# Designing a nanobody against MazF

A loop proline, set between two short stretches of strand, is the landmark of this site on the mRNA interferase MazF from Actinomycetes. The binder is a nanobody. All structures and binding effects here come from computation, and none was measured in a laboratory.

Target sequence: MVNPRFGEVWNAPSGSVLPGGMLCLIVSSDDFNRIRRQYVIVEVVADQLSGDAIICDLGPIGVALTGAPFTVGSSWFAEAESPLAVLDKPIARRAADQIRAILGP

Starting nanobody: EVQLVESGGGLVQPGGSLRLSCAASGGTISGAVIGWFRQAPGKEREFVAAIRTSNDSTAYADSVKGRFTISADNSKNTAYLQMNSLKPEDTAVYYCAKIEYRGRTDWGQGTLVTVSS

Predicted starting complex, target first:
């Protein structure tokens, strides 16, 4: 029974069409996650090759694709055991701020 | 498919030091992100440290910051975890893994570190 939290990076095997899942960053708040049993996530990739994309640099882990957030249910993490990284709060906040900035007024 | 083998664990007194090794075969760690993790008896596996081997960027869990140092030697296809100022709560089986962005994380058998008087 896992409980992904804001700022955590997870391999989510059950949530991907590819074998072994995808790496994702939790950007929704702990309260939202608990109340909804849902998570707003962004994919984490090794490097960003384009200068146009909305991304957040996560340091050694890679870059978060903050231009493409989406919502998943708890089944996304059914086979996951633990986070693969826990971001420093300022980095996690920057990722969330970028997502907020793409929303309309 | 990279296979990673941990070594360097053992029994050490509180305040002591150990260096763990994570040797890779069947693929390279160059350009990869290598993480160290640990699992104490009855607890969940937890993140310890990570390094991006291309630029030596690092991250650490708060519980080990200032005491542990992760490093990599791409020419030896090996990552390391230098553990200083060890405490009894650092007692765990330590694992290394290559971070997979699309794929399963392959866990090895780990290396046991026991910090005890």

Numbering runs sequentially along each chain and follows no antibody scheme. Each step mutates the incumbent, the best nanobody so far, and is judged against it.

1. Gly103, in the nanobody's CDR3, hydrogen-bonds through its backbone to MazF's Asn11. Tighter or looser binding after Gly103Asn?

Prediction: Looser. The model finds no dependable placement for the variant, so the contacts offer no explanation. Gly103 stays.

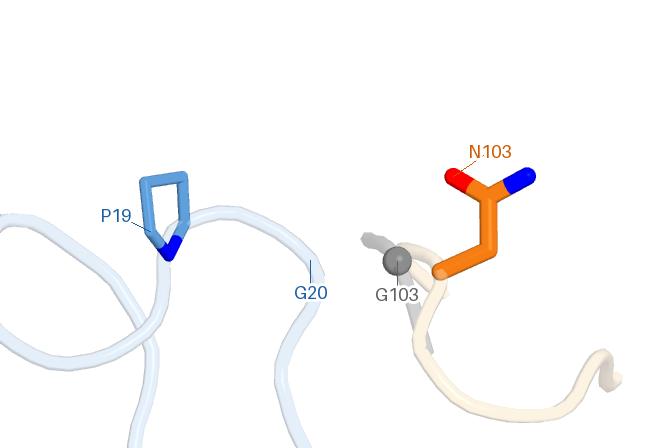
Gly103Asn near MazF's Pro19 and Gly20, with the old side chain gray, the new one orange and target residues blue. The close-ups each come from a single predicted structure, whose polar contacts are dashed; the text counts only contacts that most of the models share.

2. Val33, in CDR1, rests against MazF's Pro60. Does the nanobody bind better with Val33Thr?

Prediction: Yes, better. Threonine keeps that contact and hydrogen-bonds to the proline's backbone. The nanobody's Ala50 also reaches Pro60, while its Arg52 loses a hydrogen bond there. Threonine probably suits the spot by adding a hydroxyl to a valine-like shape. This variant becomes the incumbent.

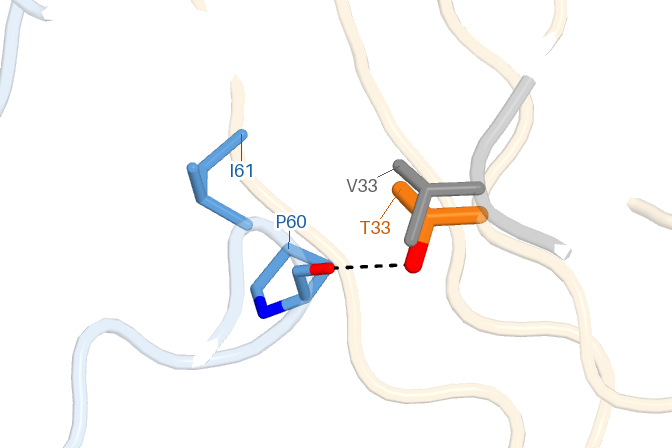
Val33Thr beside MazF's Pro60 and Ile61.

3. Tyr101, in CDR3, lies against MazF's Leu23, Val44, Val45, Ala46 and Ile61. It pairs backbone to backbone with Leu23, and its side chain hydrogen-bonds to the backbone of Ile61. What's Tyr101Phe likely to do to binding?

Prediction: Likely diminish it greatly, leaving the complex uncertain. Phenylalanine lacks only the hydroxyl, which suggests that the bond to Ile61 anchors the ring in its hydrophobic pocket. Tyr101 stays.

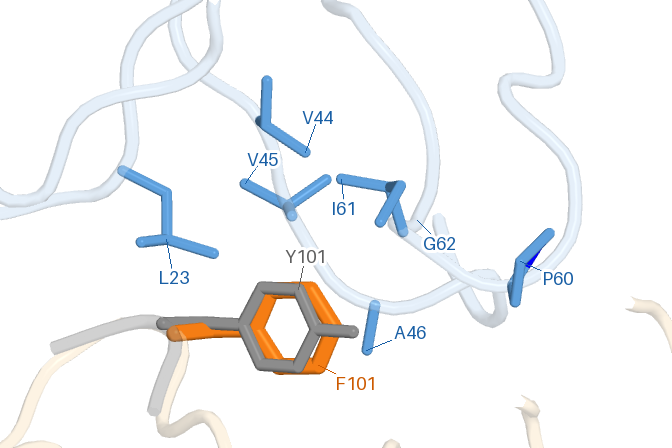
Tyr101Phe among MazF's Leu23, Val44, Val45, Ala46 and Ile61.

4. In the incumbent, Gly103 makes backbone hydrogen bonds to MazF's Asn11 and Gly20. Tighter or looser binding after Gly103Arg?

Prediction: Tighter. The Asn11 bond survives, the Gly20 bond goes, and the nanobody's Arg102 leaves MazF's Met22. These contacts explain neither the gain nor the contrast with asparagine, though the position evidently has room for a side chain. Arg103 is carried forward.

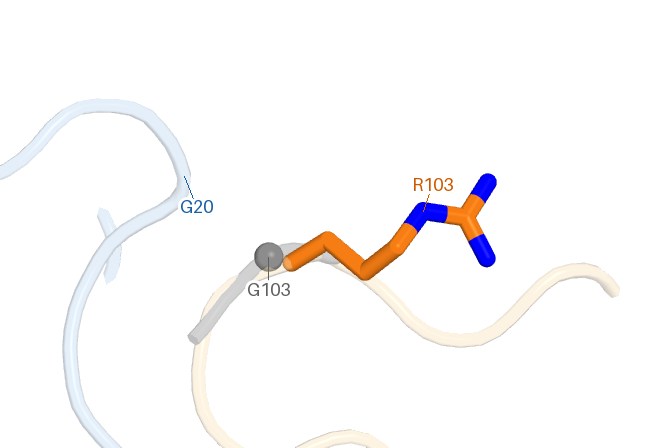
Gly103Arg near MazF's Gly20.

5. Arg104, in CDR3, leans on MazF's Pro13 and forms a salt bridge with its Glu79. Does the nanobody bind better with Arg104Val?

Prediction: No, far worse, and the variant cannot be placed reliably. Short, uncharged valine cannot replace the salt bridge, a plausible cause. Arg104 stays.

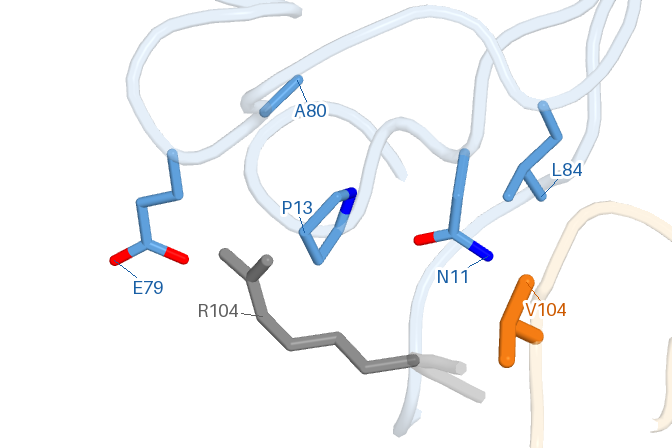
Arg104Val, laid onto the earlier design's pose, near MazF's Pro13 and Glu79.

6. Thr58, in CDR2, grazes MazF's Pro60, Tyr101 fills the pocket by MazF's Leu23, and Arg103's backbone bonds to MazF's Asn11. What's Thr58Ser/Tyr101Thr/Arg103Pro likely to do to binding?

Prediction: Likely diminish it sharply, with no credible complex emerging. Threonine lacks the tyrosine's ring and reach, and proline restricts the backbone, but the effects cannot be separated. None is kept.

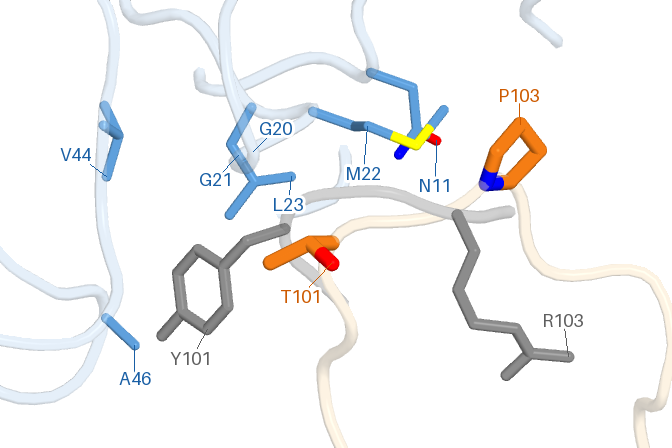
Tyr101Thr/Arg103Pro near MazF's Asn11, Leu23, Val44 and Ala46.

7. Tyr101 has the same contacts as in step 3, now in a nanobody carrying Arg103. Tighter or looser binding after Tyr101Phe this time?

Prediction: Much looser, and again the placement is doubtful. The repeat strengthens the inference that the hydroxyl matters. Tyr101 stays.

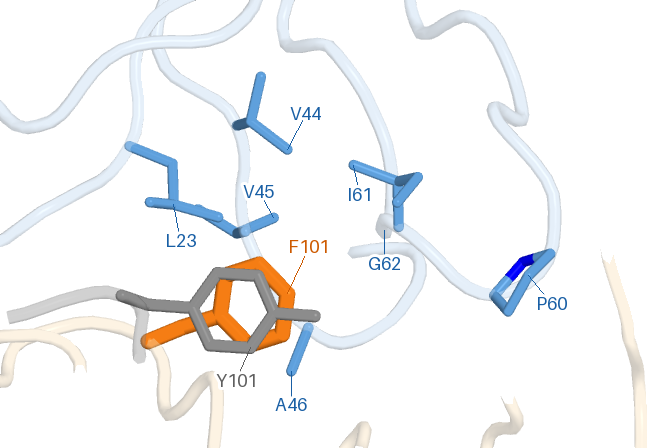
Tyr101Phe with MazF's Leu23, Ala46 and Ile61.

8. Arg52, in CDR2, lies against MazF's Pro60 and hydrogen-bonds to the backbone of its Ala46. Does the nanobody bind better with Arg52Ser?

Prediction: No, much worse, without a trustworthy bound arrangement. Serine is probably too short to span these residues, and it removes a positive charge near MazF's Asp47. Arg52 stays.

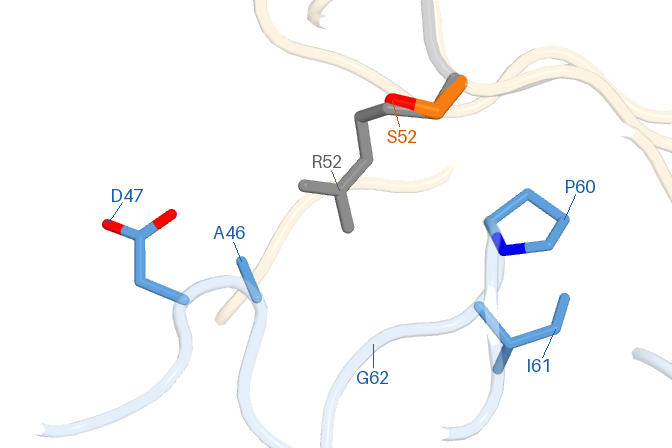
Arg52Ser near MazF's Ala46, Asp47 and Pro60.

9. Arg52 still links MazF's Ala46 and Pro60. What's Arg52Lys likely to do to binding?

Prediction: Likely nothing much. Lysine keeps the Pro60 contact and trades the Ala46 hydrogen bond for a salt bridge with MazF's Asp47. Either long, positive side chain seems to serve. The incumbent stands.

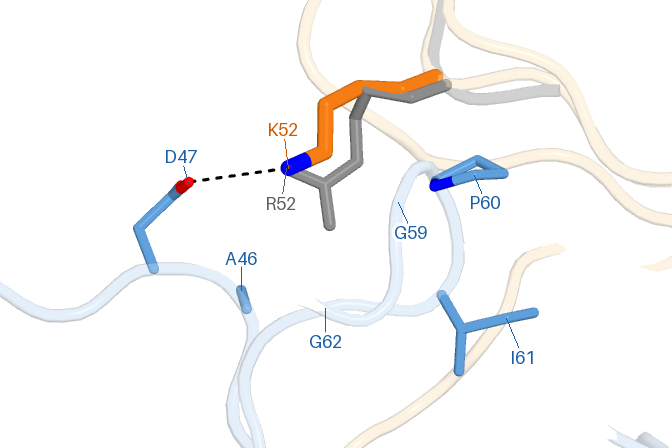
Arg52Lys near MazF's Ala46, Asp47 and Pro60.

10. Ile51, in CDR2, only brushes MazF's Pro60, Arg52 reaches MazF's Ala46 and Pro60, and Thr105, in CDR3, skims MazF's Leu84. Tighter or looser binding after Ile51Val/Arg52Thr/Thr105Pro?

Prediction: Far looser, with no reliable fit. Shortening residue 52 could be enough, as in step 8, although the other mutations may contribute. All are dropped.

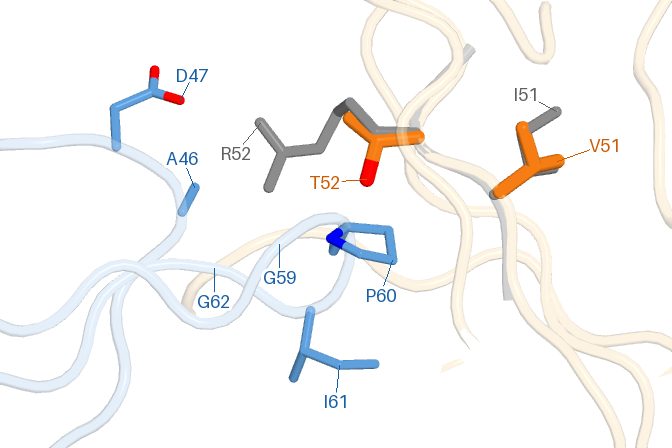
Ile51Val/Arg52Thr, laid onto the earlier design's pose, near MazF's Ala46, Asp47 and Pro60.

11. Tyr101 occupies its pocket, Arg102 touches MazF's Leu18 and forms a salt bridge with its Glu43, and Arg103 bonds to MazF's Asn11. Does the nanobody bind better with Tyr101Arg/Arg102Ser/Arg103Gly?

Prediction: No, far worse, and where it would sit is unclear. The set puts a charge in place of the ring, removes the Glu43 partner and reverses step 4, so no single mutation can be blamed. The incumbent stands.

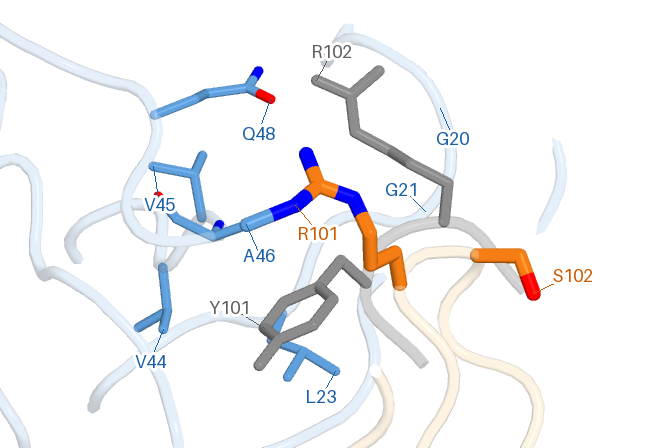
Tyr101Arg/Arg102Ser near MazF's Gly20, Leu23, Val44 and Ala46.

12. Ile51 has only marginal contact with MazF's Pro60. What's Ile51Tyr likely to do to binding?

Prediction: Likely diminish it severely, leaving no convincing complex. So slight a contact does not explain this. The position usually faces a nanobody's core, where a bulky ring might distort CDR2. Ile51 stays.

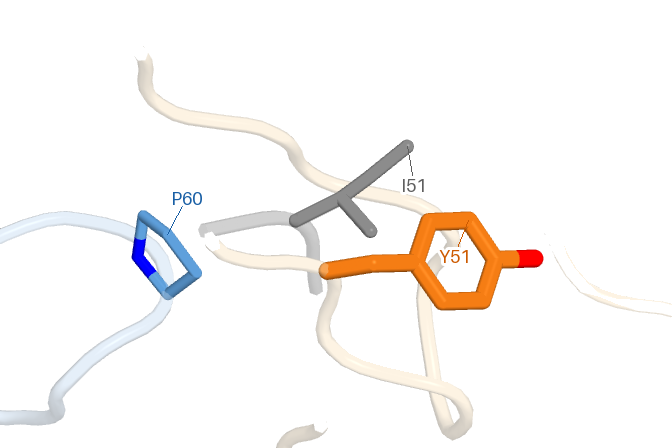
Ile51Tyr near MazF's Pro60.

13. Arg102 meets MazF's Leu18 and pairs with its Glu43. Tighter or looser binding after Arg102Ile?

Prediction: Much looser. Isoleucine loses both contacts and merely grazes MazF's Gly20 and Gly21. A branched hydrocarbon probably leaves the glutamate without a partner. Arg102 stays.

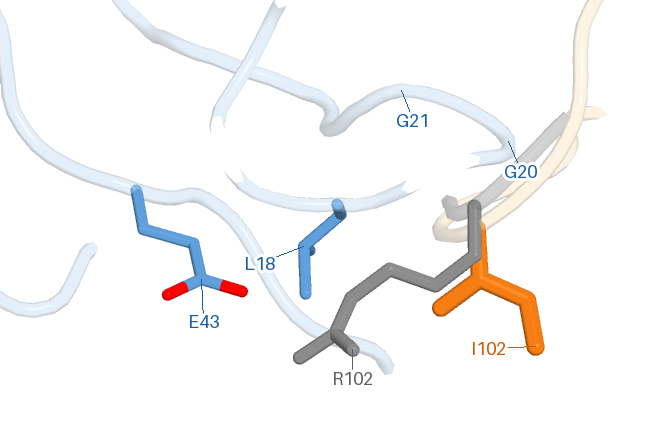
Arg102Ile near MazF's Leu18, Gly20, Gly21 and Glu43.

14. Thr33 touches MazF's Pro60 and hydrogen-bonds to its backbone. Does the nanobody bind better with Thr33Ile?

Prediction: No, far worse. Isoleucine gives up Pro60 for MazF's Ile61. The nanobody's Arg45, Ile99 and Arg104 gain contacts with MazF's Glu81, Leu23 and Gly20 respectively, but Tyr101 loses its backbone pairing with Leu23. The added bulk and missing hydroxyl may shift the whole interface. Thr33 stays.

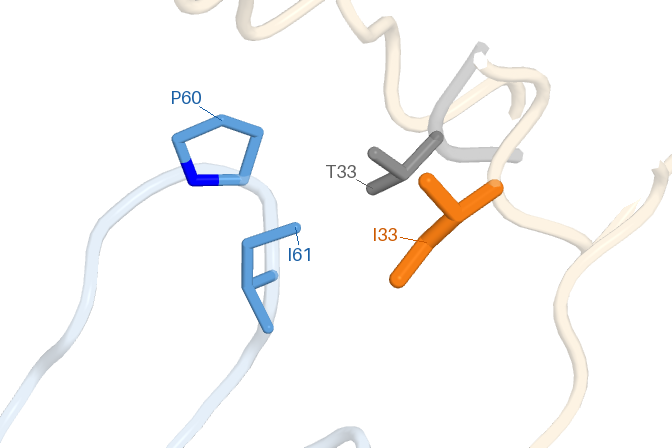
Thr33Ile beside MazF's Pro60 and Ile61.

15. Glu100, in CDR3, makes only glancing contact with MazF's Asn11 and Leu23. What's Glu100Asp likely to do to binding?

Prediction: Likely diminish it greatly. Aspartate's own contacts are just as faint, but neighboring Tyr101 loses its backbone bond to Leu23. The shorter side chain may alter the loop's shape. Glu100 stays.

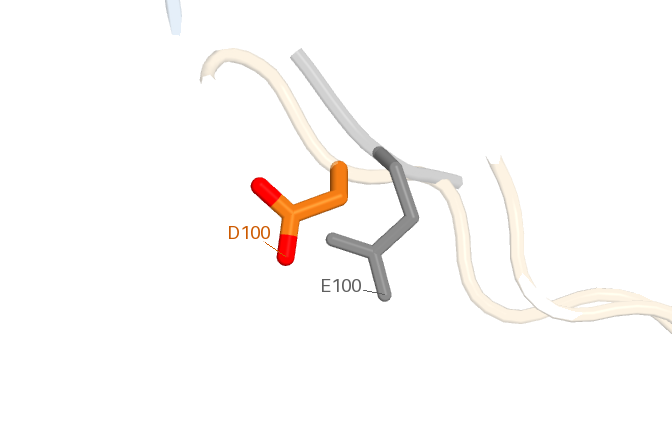
Glu100Asp, with no target residue close enough to be drawn.

16. Ala59, in CDR2, sits against MazF's Pro60, while Arg102 and Arg104 pair with MazF's Glu43 and Glu79. Tighter or looser binding after Ala59Lys/Arg102Phe/Arg104Leu?

Prediction: Far looser, with no secure placement. Replacing both arginines with hydrophobic residues is a plausible cause, given steps 5 and 13. The effect of Lys59 alone is unknown. None is kept.

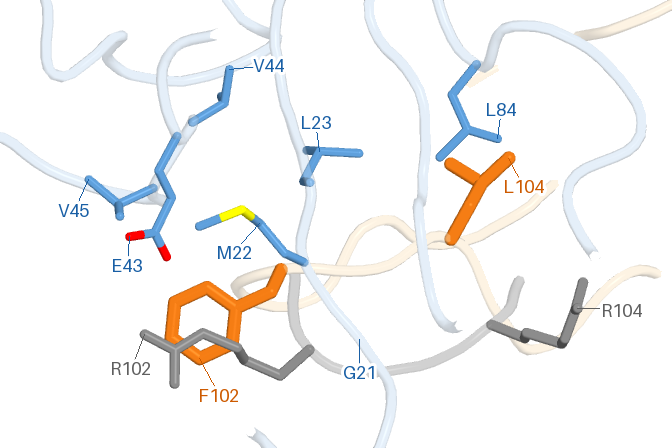
Arg102Phe/Arg104Leu, laid onto the earlier design's pose, near MazF's Met22, Glu43 and Leu84.

17. Ala59 touches MazF's Pro60, Thr58 just brushes that proline, and Thr105 skims MazF's Leu84. Does the nanobody bind better with Thr58Lys/Ala59Leu/Thr105Ser?

Prediction: Yes, better. Leu59 extends across MazF's Pro60, Ile61 and Leu87, while Lys58 and Ser105 remain peripheral. The nanobody's Arg45 gains a salt bridge with MazF's Glu81, and its Arg102 leaves MazF's Leu18. Wider hydrophobic coverage may explain the gain, but no variant isolates the leucine. All three are carried forward.

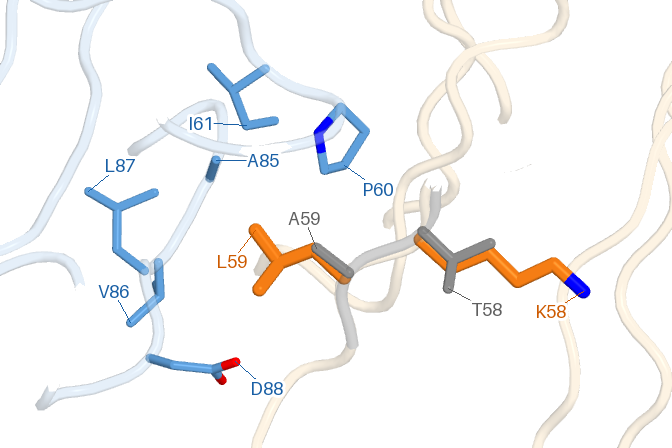
Thr58Lys/Ala59Leu near MazF's Pro60, Ile61 and Leu87.

18. Ile51 and Lys58 lie at the fringe of MazF's Pro60, and Arg104 now rests against MazF's Ser14. What's Ile51Phe/Lys58Gln/Arg104Tyr likely to do to binding?

Prediction: Likely diminish it markedly, leaving the bound arrangement in doubt. A ring at 51 and the loss of Arg104 echo steps 12 and 5, though their shares are unknown. The incumbent stands.

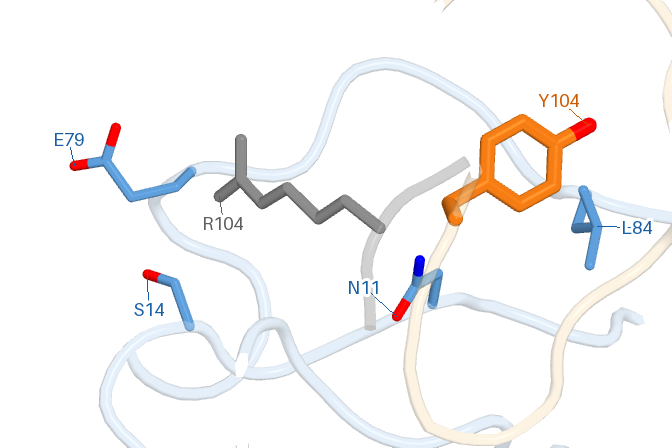
Arg104Tyr near MazF's Asn11, Ser14, Glu79 and Leu84.

The best design overall comes from step 17 and carries Val33Thr/Thr58Lys/Ala59Leu/Gly103Arg/Thr105Ser. It is predicted to bind far better than the starting nanobody, with a confidently modelled interface.

Final nanobody: EVQLVESGGGLVQPGGSLRLSCAASGGTISGATIGWFRQAPGKEREFVAAIRTSNDSKLYADSVKGRFTISADNSKNTAYLQMNSLKPEDTAVYYCAKIEYRRRSDWGQGTLVTVSS

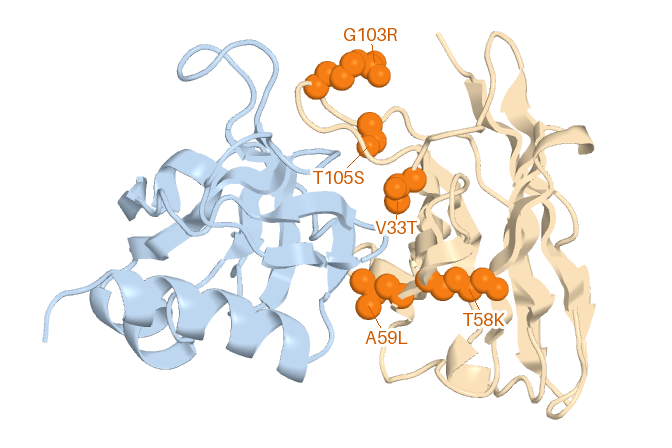
The final complex, with MazF pale blue, the nanobody pale orange and side chains that differ from the start as orange spheres.

## What the predictions favor

In CDR3, the predictions favor tyrosine at 101, with its ring against MazF's Leu23 and Val44 to Ala46, its hydroxyl bonded to Ile61 and its backbone paired with Leu23. They favor Arg102 opposite MazF's Glu43, along with Glu100, Arg103 and Arg104, whose side-chain roles are less clear.

Around MazF's Pro60, they favor a small hydrogen-bonding residue at 33 and a long, positive one at 52, within reach of MazF's Ala46 and Asp47. Leucine at 59 suits the adjoining hydrophobic patch, though it was only tried alongside other mutations.

The framework also contributes, although no step tests it. Phe37, Phe47 and Trp107 cover MazF's Leu84, while Arg45 and Lys65 pair with MazF's Glu81 and Asp88.

The predictions disfavor removing the Tyr101 hydroxyl, shortening residue 100, short side chains at 52, isoleucine at 33, asparagine at 103, aromatic rings at 51, and hydrophobic replacements for Arg102 or Arg104. Even a residue that hardly meets MazF can have a large effect on modelled binding.